Researcher: The target is an actinomycete protein of the sugar phosphate isomerase/epimerase family: TIVESPEELDRLMALTRIGFCPDTAHLAAGGGDPAALIRRYPDRVRHVHLKDLRRDPLEFLPLGVGQIDFADVRDALVESGYDGWLVVELDSYDGDPRDAAAHSKTFLDRLLATSGAADIRHHPGESR

The starting binder is a nanobody, numbered sequentially along its chain: QVQLVESGGGLVQAGDSLRLSCAASGRTSSIYGMAWFRQAPGKEREFVAAIGLRRGTTYYADSVRGRFTISKDNAKNTVNLRMNSLKSEDTAIYYCAAYARRLLIIAPDGGGADYWGQGTQVTVSS

The two are predicted to dock like this:
Amino acid sequence: TIVESPEELDRLMALTRIGFCPDTAHLAAGGGDPAALIRRYPDRVRHVHLKDLRRDPLEFLPLGVGQIDFADVRDALVESGYDGWLVVELDSYDGDPRDAAAHSKTFLDRLLATSGAADIRHHPGESR
Amino acid sequence: QVQLVESGGGLVQAGDSLRLSCAASGRTSSIYGMAWFRQAPGKEREFVAAIGLRRGTTYYADSVRGRFTISKDNAKNTVNLRMNSLKSEDTAIYYCAAYARRLLIIAPDGGGADYWGQGTQVTVSS
């Protein structure tokens, strides 16, 4: 996207009613906290792109290999009531794309297994 | 348990249209989204199109955007894929997938999907 920093995003969202399509790695690279931004604009999230990174040097990585707190991103999306798609991006990987896909799948299985995001009835008997 | 049954595959010529259907049965109230994936011989399974069952939010692979349309029929627990302007590279087994988790994740080979159909063959001759 052309909006990379949290300050640029805040200006755009204040001036318009557009949705935004957060890319977790690009937001983090621009100094933003992806989970915090989702919580700040919960009704304006359209499409979420899941990508991981590390800094120094900046490198995009398979999910779970880098530094992004995807558990917090998951929790923010659940709290916001997001019901759109989460798209796993694999376009920045030095090795075999099949290995990156398998690693990301394993990470996602673990991430979803440990949260209420995988089942809205995670706490039986509680209102939802 | 959810069962998915695909139908509508077949042999067509390049430029033709085809409509695939996926019928879901069983505990369908637990399904939040459905998608189509495809696998050509000797290639990895790849994402085609997805639809969320709550709001109908769609997402398409770049290779099919503008040519394929995914839609849902809530009354019949079915999802359809209308495929226009078919090309020989669309030849594949098409698989229906369903998501029983509230967070709907598209991964390249179908990670995140909870249920899969048996597949239906689409063959596009030139």

Where does it sit?

Modeller: Every structure and binding change here is a computational prediction, not an observation. The nanobody's CDR3 runs along the target's W85–V88 stretch, pairing backbone to backbone, beside a target helix carrying L108 and L112. CDR2 reaches the target's D83 and W85.

Researcher: The first mutant has A107→Y and G112→F in CDR3. The alanine touches the target's V88, and the glycine has no lasting contact. Is it a tighter or looser binder?

Modeller: Tighter, as predicted, so it becomes the incumbent. The pose shifts. Y107 meets the target's V88, L90 and K105 and hydrogen-bonds to its A101 backbone, while F112 lies against the target's K105, L108, D109 and L112. The rings probably cover helix surface that the small residues left bare, though their shares cannot be separated.

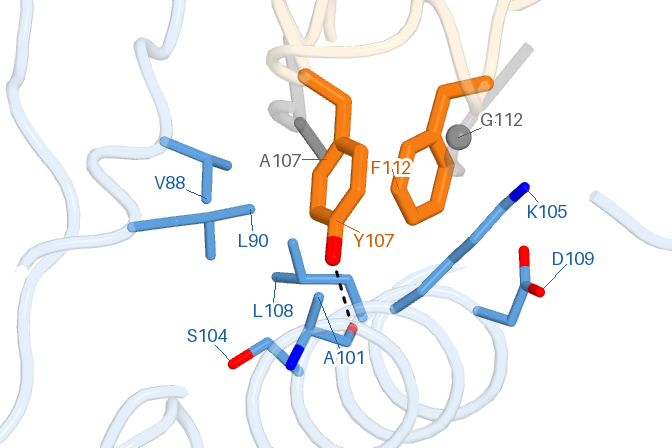
A107→Y and G112→F near the target's V88, K105 and L108, with old side chains gray, new ones orange and target residues blue. Each close-up shows one of several predicted models, with close polar atoms joined by dashes; only those that persist from model to model count as bonds in the text.

Researcher: Now G33→A in CDR1 and Y99→T in CDR3. The glycine grazes the target's W85, and the tyrosine rests on it. Would this mutant lose grip?

Modeller: Yes, its modelled grip loosens. A33 reaches the tryptophan, but T99 loses it. An added methyl may be poor compensation for an aromatic ring.

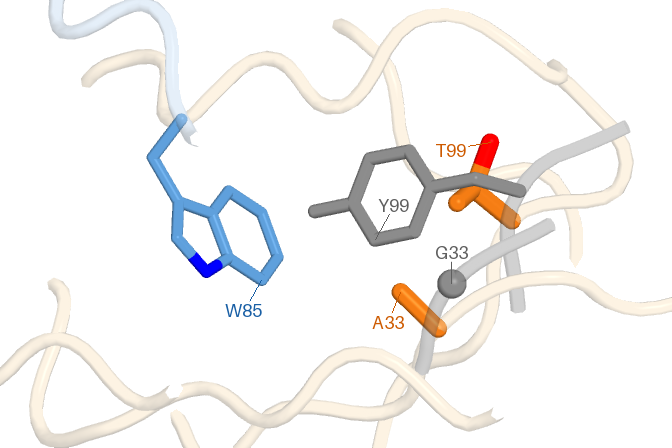
G33→A and Y99→T beside the target's W85.

Researcher: Take R101→G and F112→A. The arginine forms a salt bridge with the target's D109, and the phenylalanine covers the adjoining helix surface. Would binding differ?

Modeller: Yes, it is predicted to weaken. G101 only brushes the target's I120, and A112 makes a backbone hydrogen bond to the target's R121. That seems too little to replace a charge pair and a broad nonpolar contact.

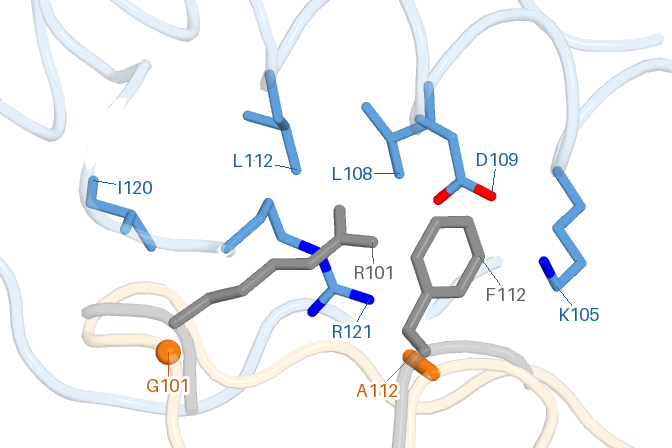
R101→G and F112→A with the target's K105, L108, D109, L112, I120 and R121.

Researcher: What about L104→P and D109→K? The leucine touches the target's W85 and pairs with its L86 backbone; the aspartate has no stable partner. Tighter or looser than the incumbent?

Modeller: The prediction is tighter, and both changes carry forward. In a shifted pose, P104 keeps both contacts, K109 reaches the target's E89 and P97, and framework E44 bridges to the target's R98. Proline may stiffen the loop while still offering its carbonyl, and lysine should suit the neighbouring glutamate better than aspartate does.

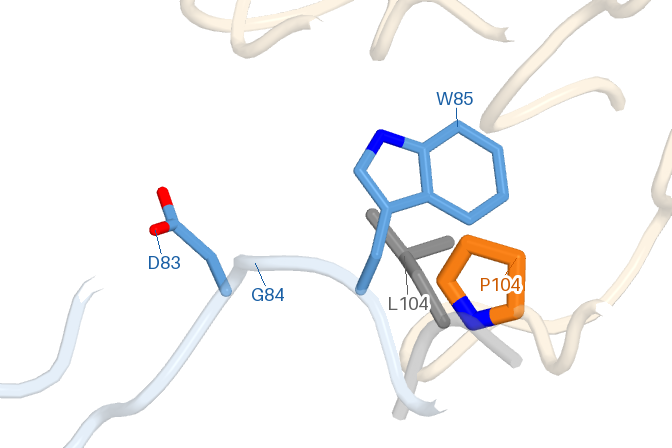
L104→P beside the target's D83, G84 and W85.

Researcher: In CDR2, consider A50→W and R54→V. The alanine sits against the target's W85, while the arginine now has no regular contact. Does the grip loosen?

Modeller: Yes, greatly, in the model. Both new residues hydrogen-bond to the target's D83, and W50 still touches its W85. But the pose moves, costing the binder its E44 salt bridge and the hydrogen bond from T57 to the target's W85. Perhaps the added bulk displaces the nanobody.

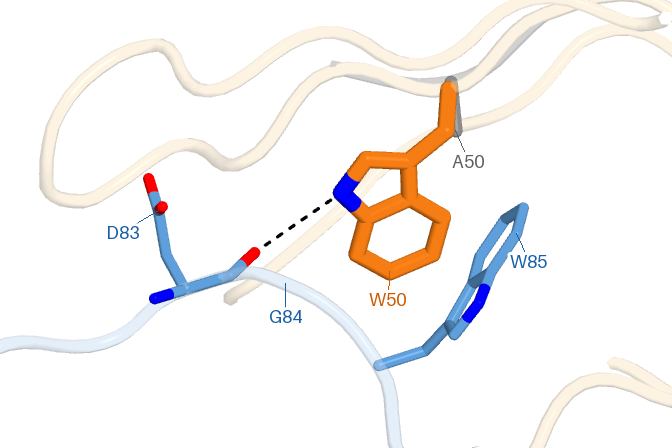
A50→W near the target's D83, G84 and W85, with the old binder laid onto the new pose.

Researcher: Would Y99→F with I106→L bind any differently? Both old residues touch the target's W85; the isoleucine also meets its V87 and pairs with the backbone of its L86 and V88.

Modeller: Essentially no differently, by prediction, so the incumbent stays. Both replacements keep those contacts, suggesting that the tyrosine's hydroxyl is dispensable and that either aliphatic isomer fits.

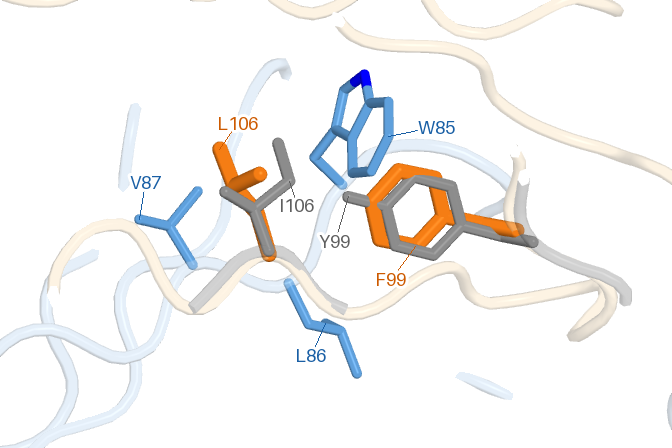
Y99→F and I106→L with the target's W85, L86 and V87.

Researcher: Suppose I106→L, at that same paired position, comes with R102→K, where the arginine leans on the target's R121. Tighter or looser?

Modeller: Neither; computed affinity about matches the incumbent's. Leucine again preserves the contacts, while K102 finds no lasting partner. The meeting of two arginines probably contributes little.

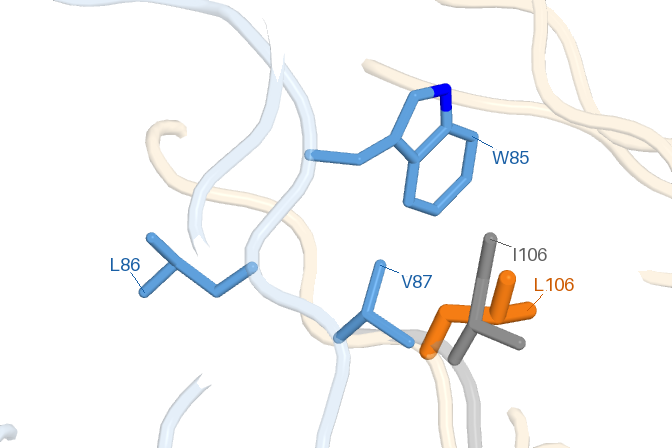
I106→L alongside the target's W85, L86 and V87.

Researcher: Then I106→T and Y107→K. The isoleucine lies across the target's W85 and V87, and the tyrosine against its V88 and K105. Would the mutant lose its hold?

Modeller: Yes, the predicted loss is large. No reliable pose emerges, so new contacts cannot be described. Plausibly, polar groups suit this greasy patch poorly, and the new lysine would face the target's own.

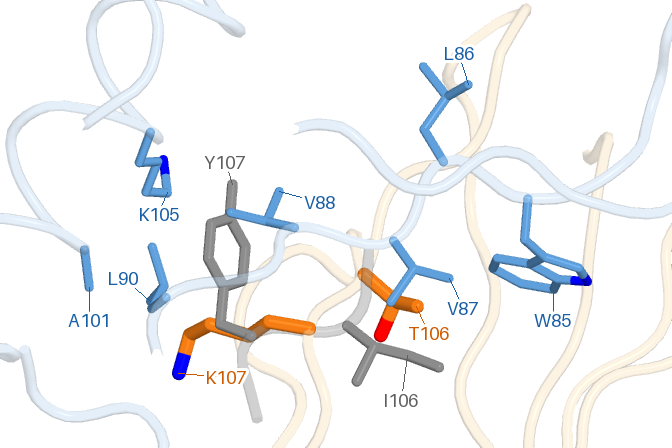
I106→T and Y107→K near the target's W85, V87, V88 and K105.

Researcher: How about Y32→R and I105→G? The CDR1 tyrosine has no consistent contact, and the isoleucine nestles against the target's L86 and L108. Any difference?

Modeller: Yes, binding is expected to be far weaker, and the placement is uncertain. Glycine would strip out a hydrophobic contact and make the paired stretch floppier, although the arginine may share the blame.

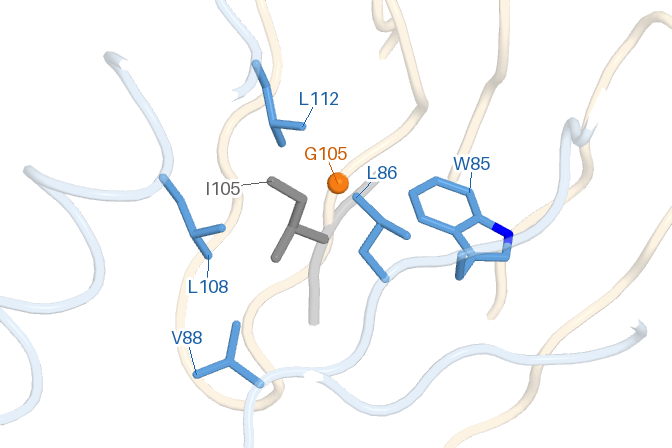
I105→G near the target's L86, V88 and L108.

Researcher: Take I105→V and Y107→N, replacing the residues against the target's L86 and L108, and its V88 and K105, respectively. Tighter or looser?

Modeller: Looser, the model predicts. V105 keeps both leucines and adds the target's V88, which N107 hardly reaches. The pose shifts and the binder's E44 salt bridge goes. Losing the ring looks the likelier cause.

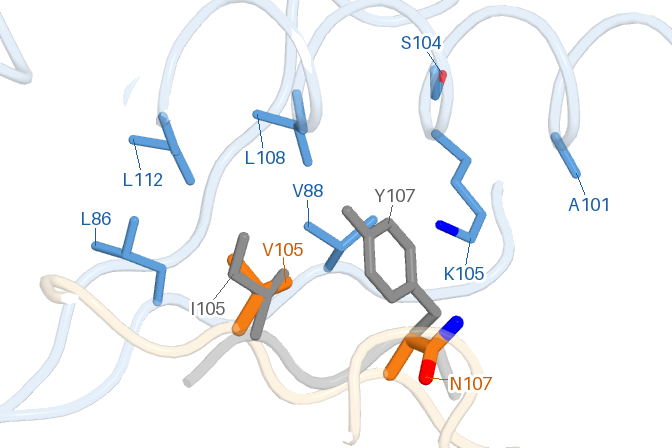
I105→V and Y107→N with the target's L86, V88, K105 and L108.

Researcher: In CDR2, I51→T and T58→F replace two residues that only skim the target's W85. Would the grip slip?

Modeller: No, the predicted grip stays about the same, and neither change is kept. T51 still skims that tryptophan, and F58 just brushes the target's H47. Both seem too peripheral here to matter.

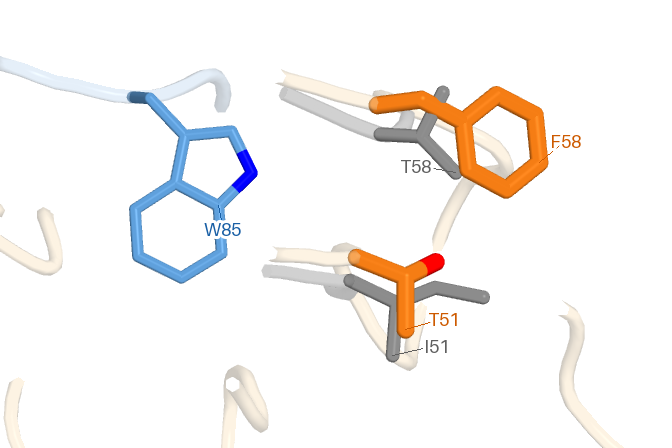
I51→T and T58→F near the target's W85.

Researcher: Would G52→E and I106→F alter binding? The glycine grazes the target's W85, and the isoleucine holds its W85–V88 stretch.

Modeller: Yes, modelled binding is much weaker. F106 retains the contacts, and E52 gains the target's G84 and W85, so those contacts don't explain it. However, the binder's R55 lets go of the target's D83, and its T57 loses a hydrogen bond. An acid near that aspartate, or crowding by the ring, could be responsible.

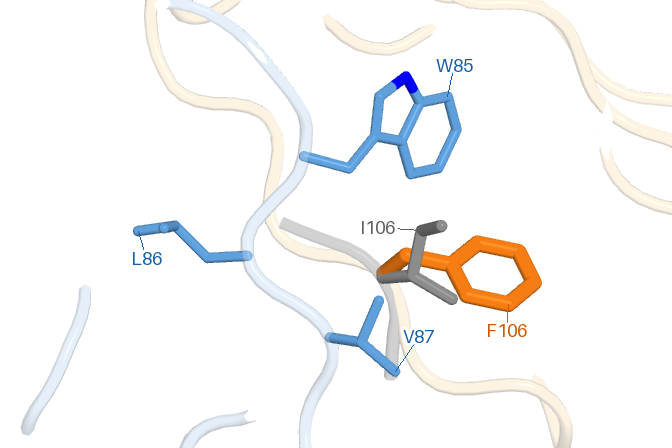
I106→F beside the target's W85, L86 and V87.

Researcher: Consider I51→P and L53→S. The isoleucine has slight contact with the target's W85, and the leucine has no settled partner. Tighter or looser?

Modeller: Tighter in the prediction, making this the incumbent. The pose shifts: P51's backbone hydrogen-bonds to the target's W85, and S53 to its D83. The binder's R55 trades its salt bridge for hydrogen bonds to the target's P42, S80 and D83. Proline may shape CDR2 so that the small hydroxyl can engage, but neither change is isolated.

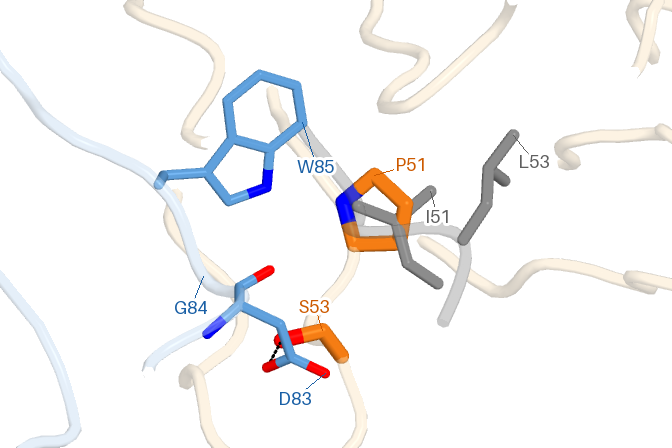
I51→P and L53→S near the target's D83, G84 and W85, with the old binder laid onto the new pose.

Researcher: Now L103→H and Y107→W. The leucine touches the target's Y82 and L86, and the tyrosine its V88, S104 and K105. Does this mutant lose grip?

Modeller: Yes, its computed grip loosens. H103 keeps the target's L86 and hydrogen-bonds to its Y82 backbone, while W107 adds the target's L108. Yet the binder's E44, K109 and F112 each lose a contact. Histidine may be too polar there, or tryptophan too large.

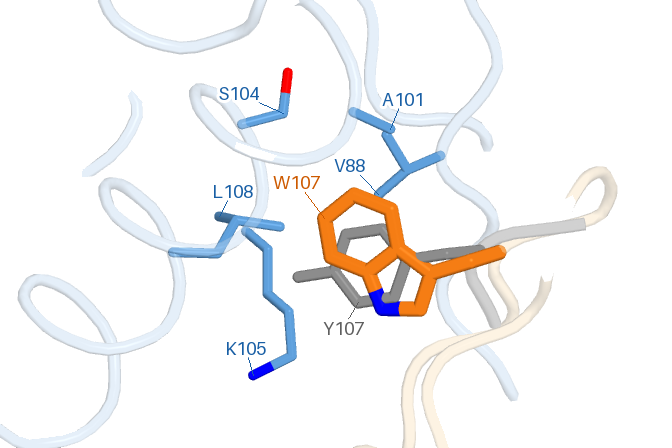
Y107→W with the target's V88, S104, K105 and L108.

Researcher: And P104→L with Y107→A? The proline contacts the target's W85 and L86, and the tyrosine spans its V88, S104 and K105. Would binding differ?

Modeller: Yes, it is predicted to be far weaker. The pose moves, and L104 adds the target's V87 and V88, but A107 touches only the target's L90, and the binder's I105 leaves the target's L86. Both changes restore starting residues, probably sacrificing loop stiffness and aromatic coverage together.

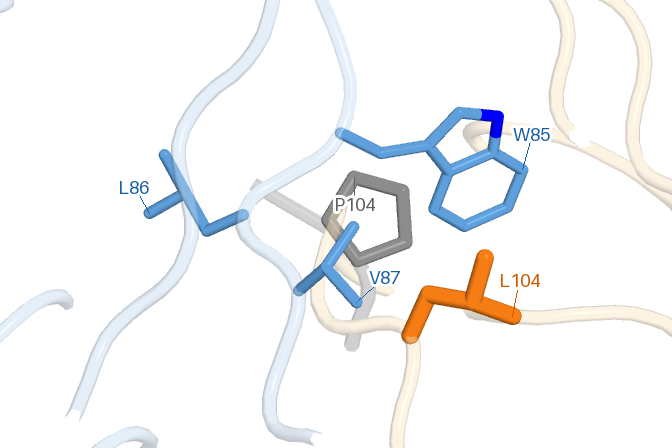
P104→L near the target's W85, L86 and V87, with the old binder laid onto the new pose.

Researcher: Which design comes out best overall?

Modeller: The one carrying I51→P, L53→S, L104→P, A107→Y, D109→K and G112→F. It has a confidently modelled interface and is predicted to bind far better than the start: QVQLVESGGGLVQAGDSLRLSCAASGRTSSIYGMAWFRQAPGKEREFVAAPGSRRGTTYYADSVRGRFTISKDNAKNTVNLRMNSLKSEDTAIYYCAAYARRLPIIYPKGGFADYWGQGTQVTVSS

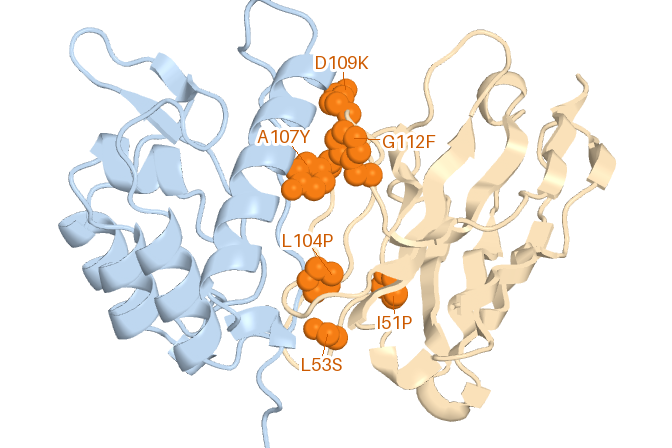
The final complex, target pale blue and binder pale orange, with side chains that differ from the start as orange spheres.

Researcher: So what does this target want from a binder?

Modeller: The predictions favor a CDR3 that pairs with the backbone of the target's L86 and V88, using proline at binder position 104 and aliphatic side chains at 103, 105 and 106. Isoleucine or leucine serves at 106. They favor tyrosine at 107 and phenylalanine at 112 against the helix, either of those rings at 99 against the target's W85, and lysine at 109 by its E89. In CDR2, they favor proline at 51 with serine at 53, hydrogen-bonding to the target's W85 and D83.

They disfavor mutants that shrink those rings, put glycine or polar residues in the hydrophobic stretch, or add bulk at 50 or an acid at 52. Tryptophan at 107 and phenylalanine at 106 also appear only in mutants predicted to be weaker. Since changes come in pairs, these preferences are inferences, but they point to preserving the backbone pairing and covering the nearby nonpolar surface without crowding it.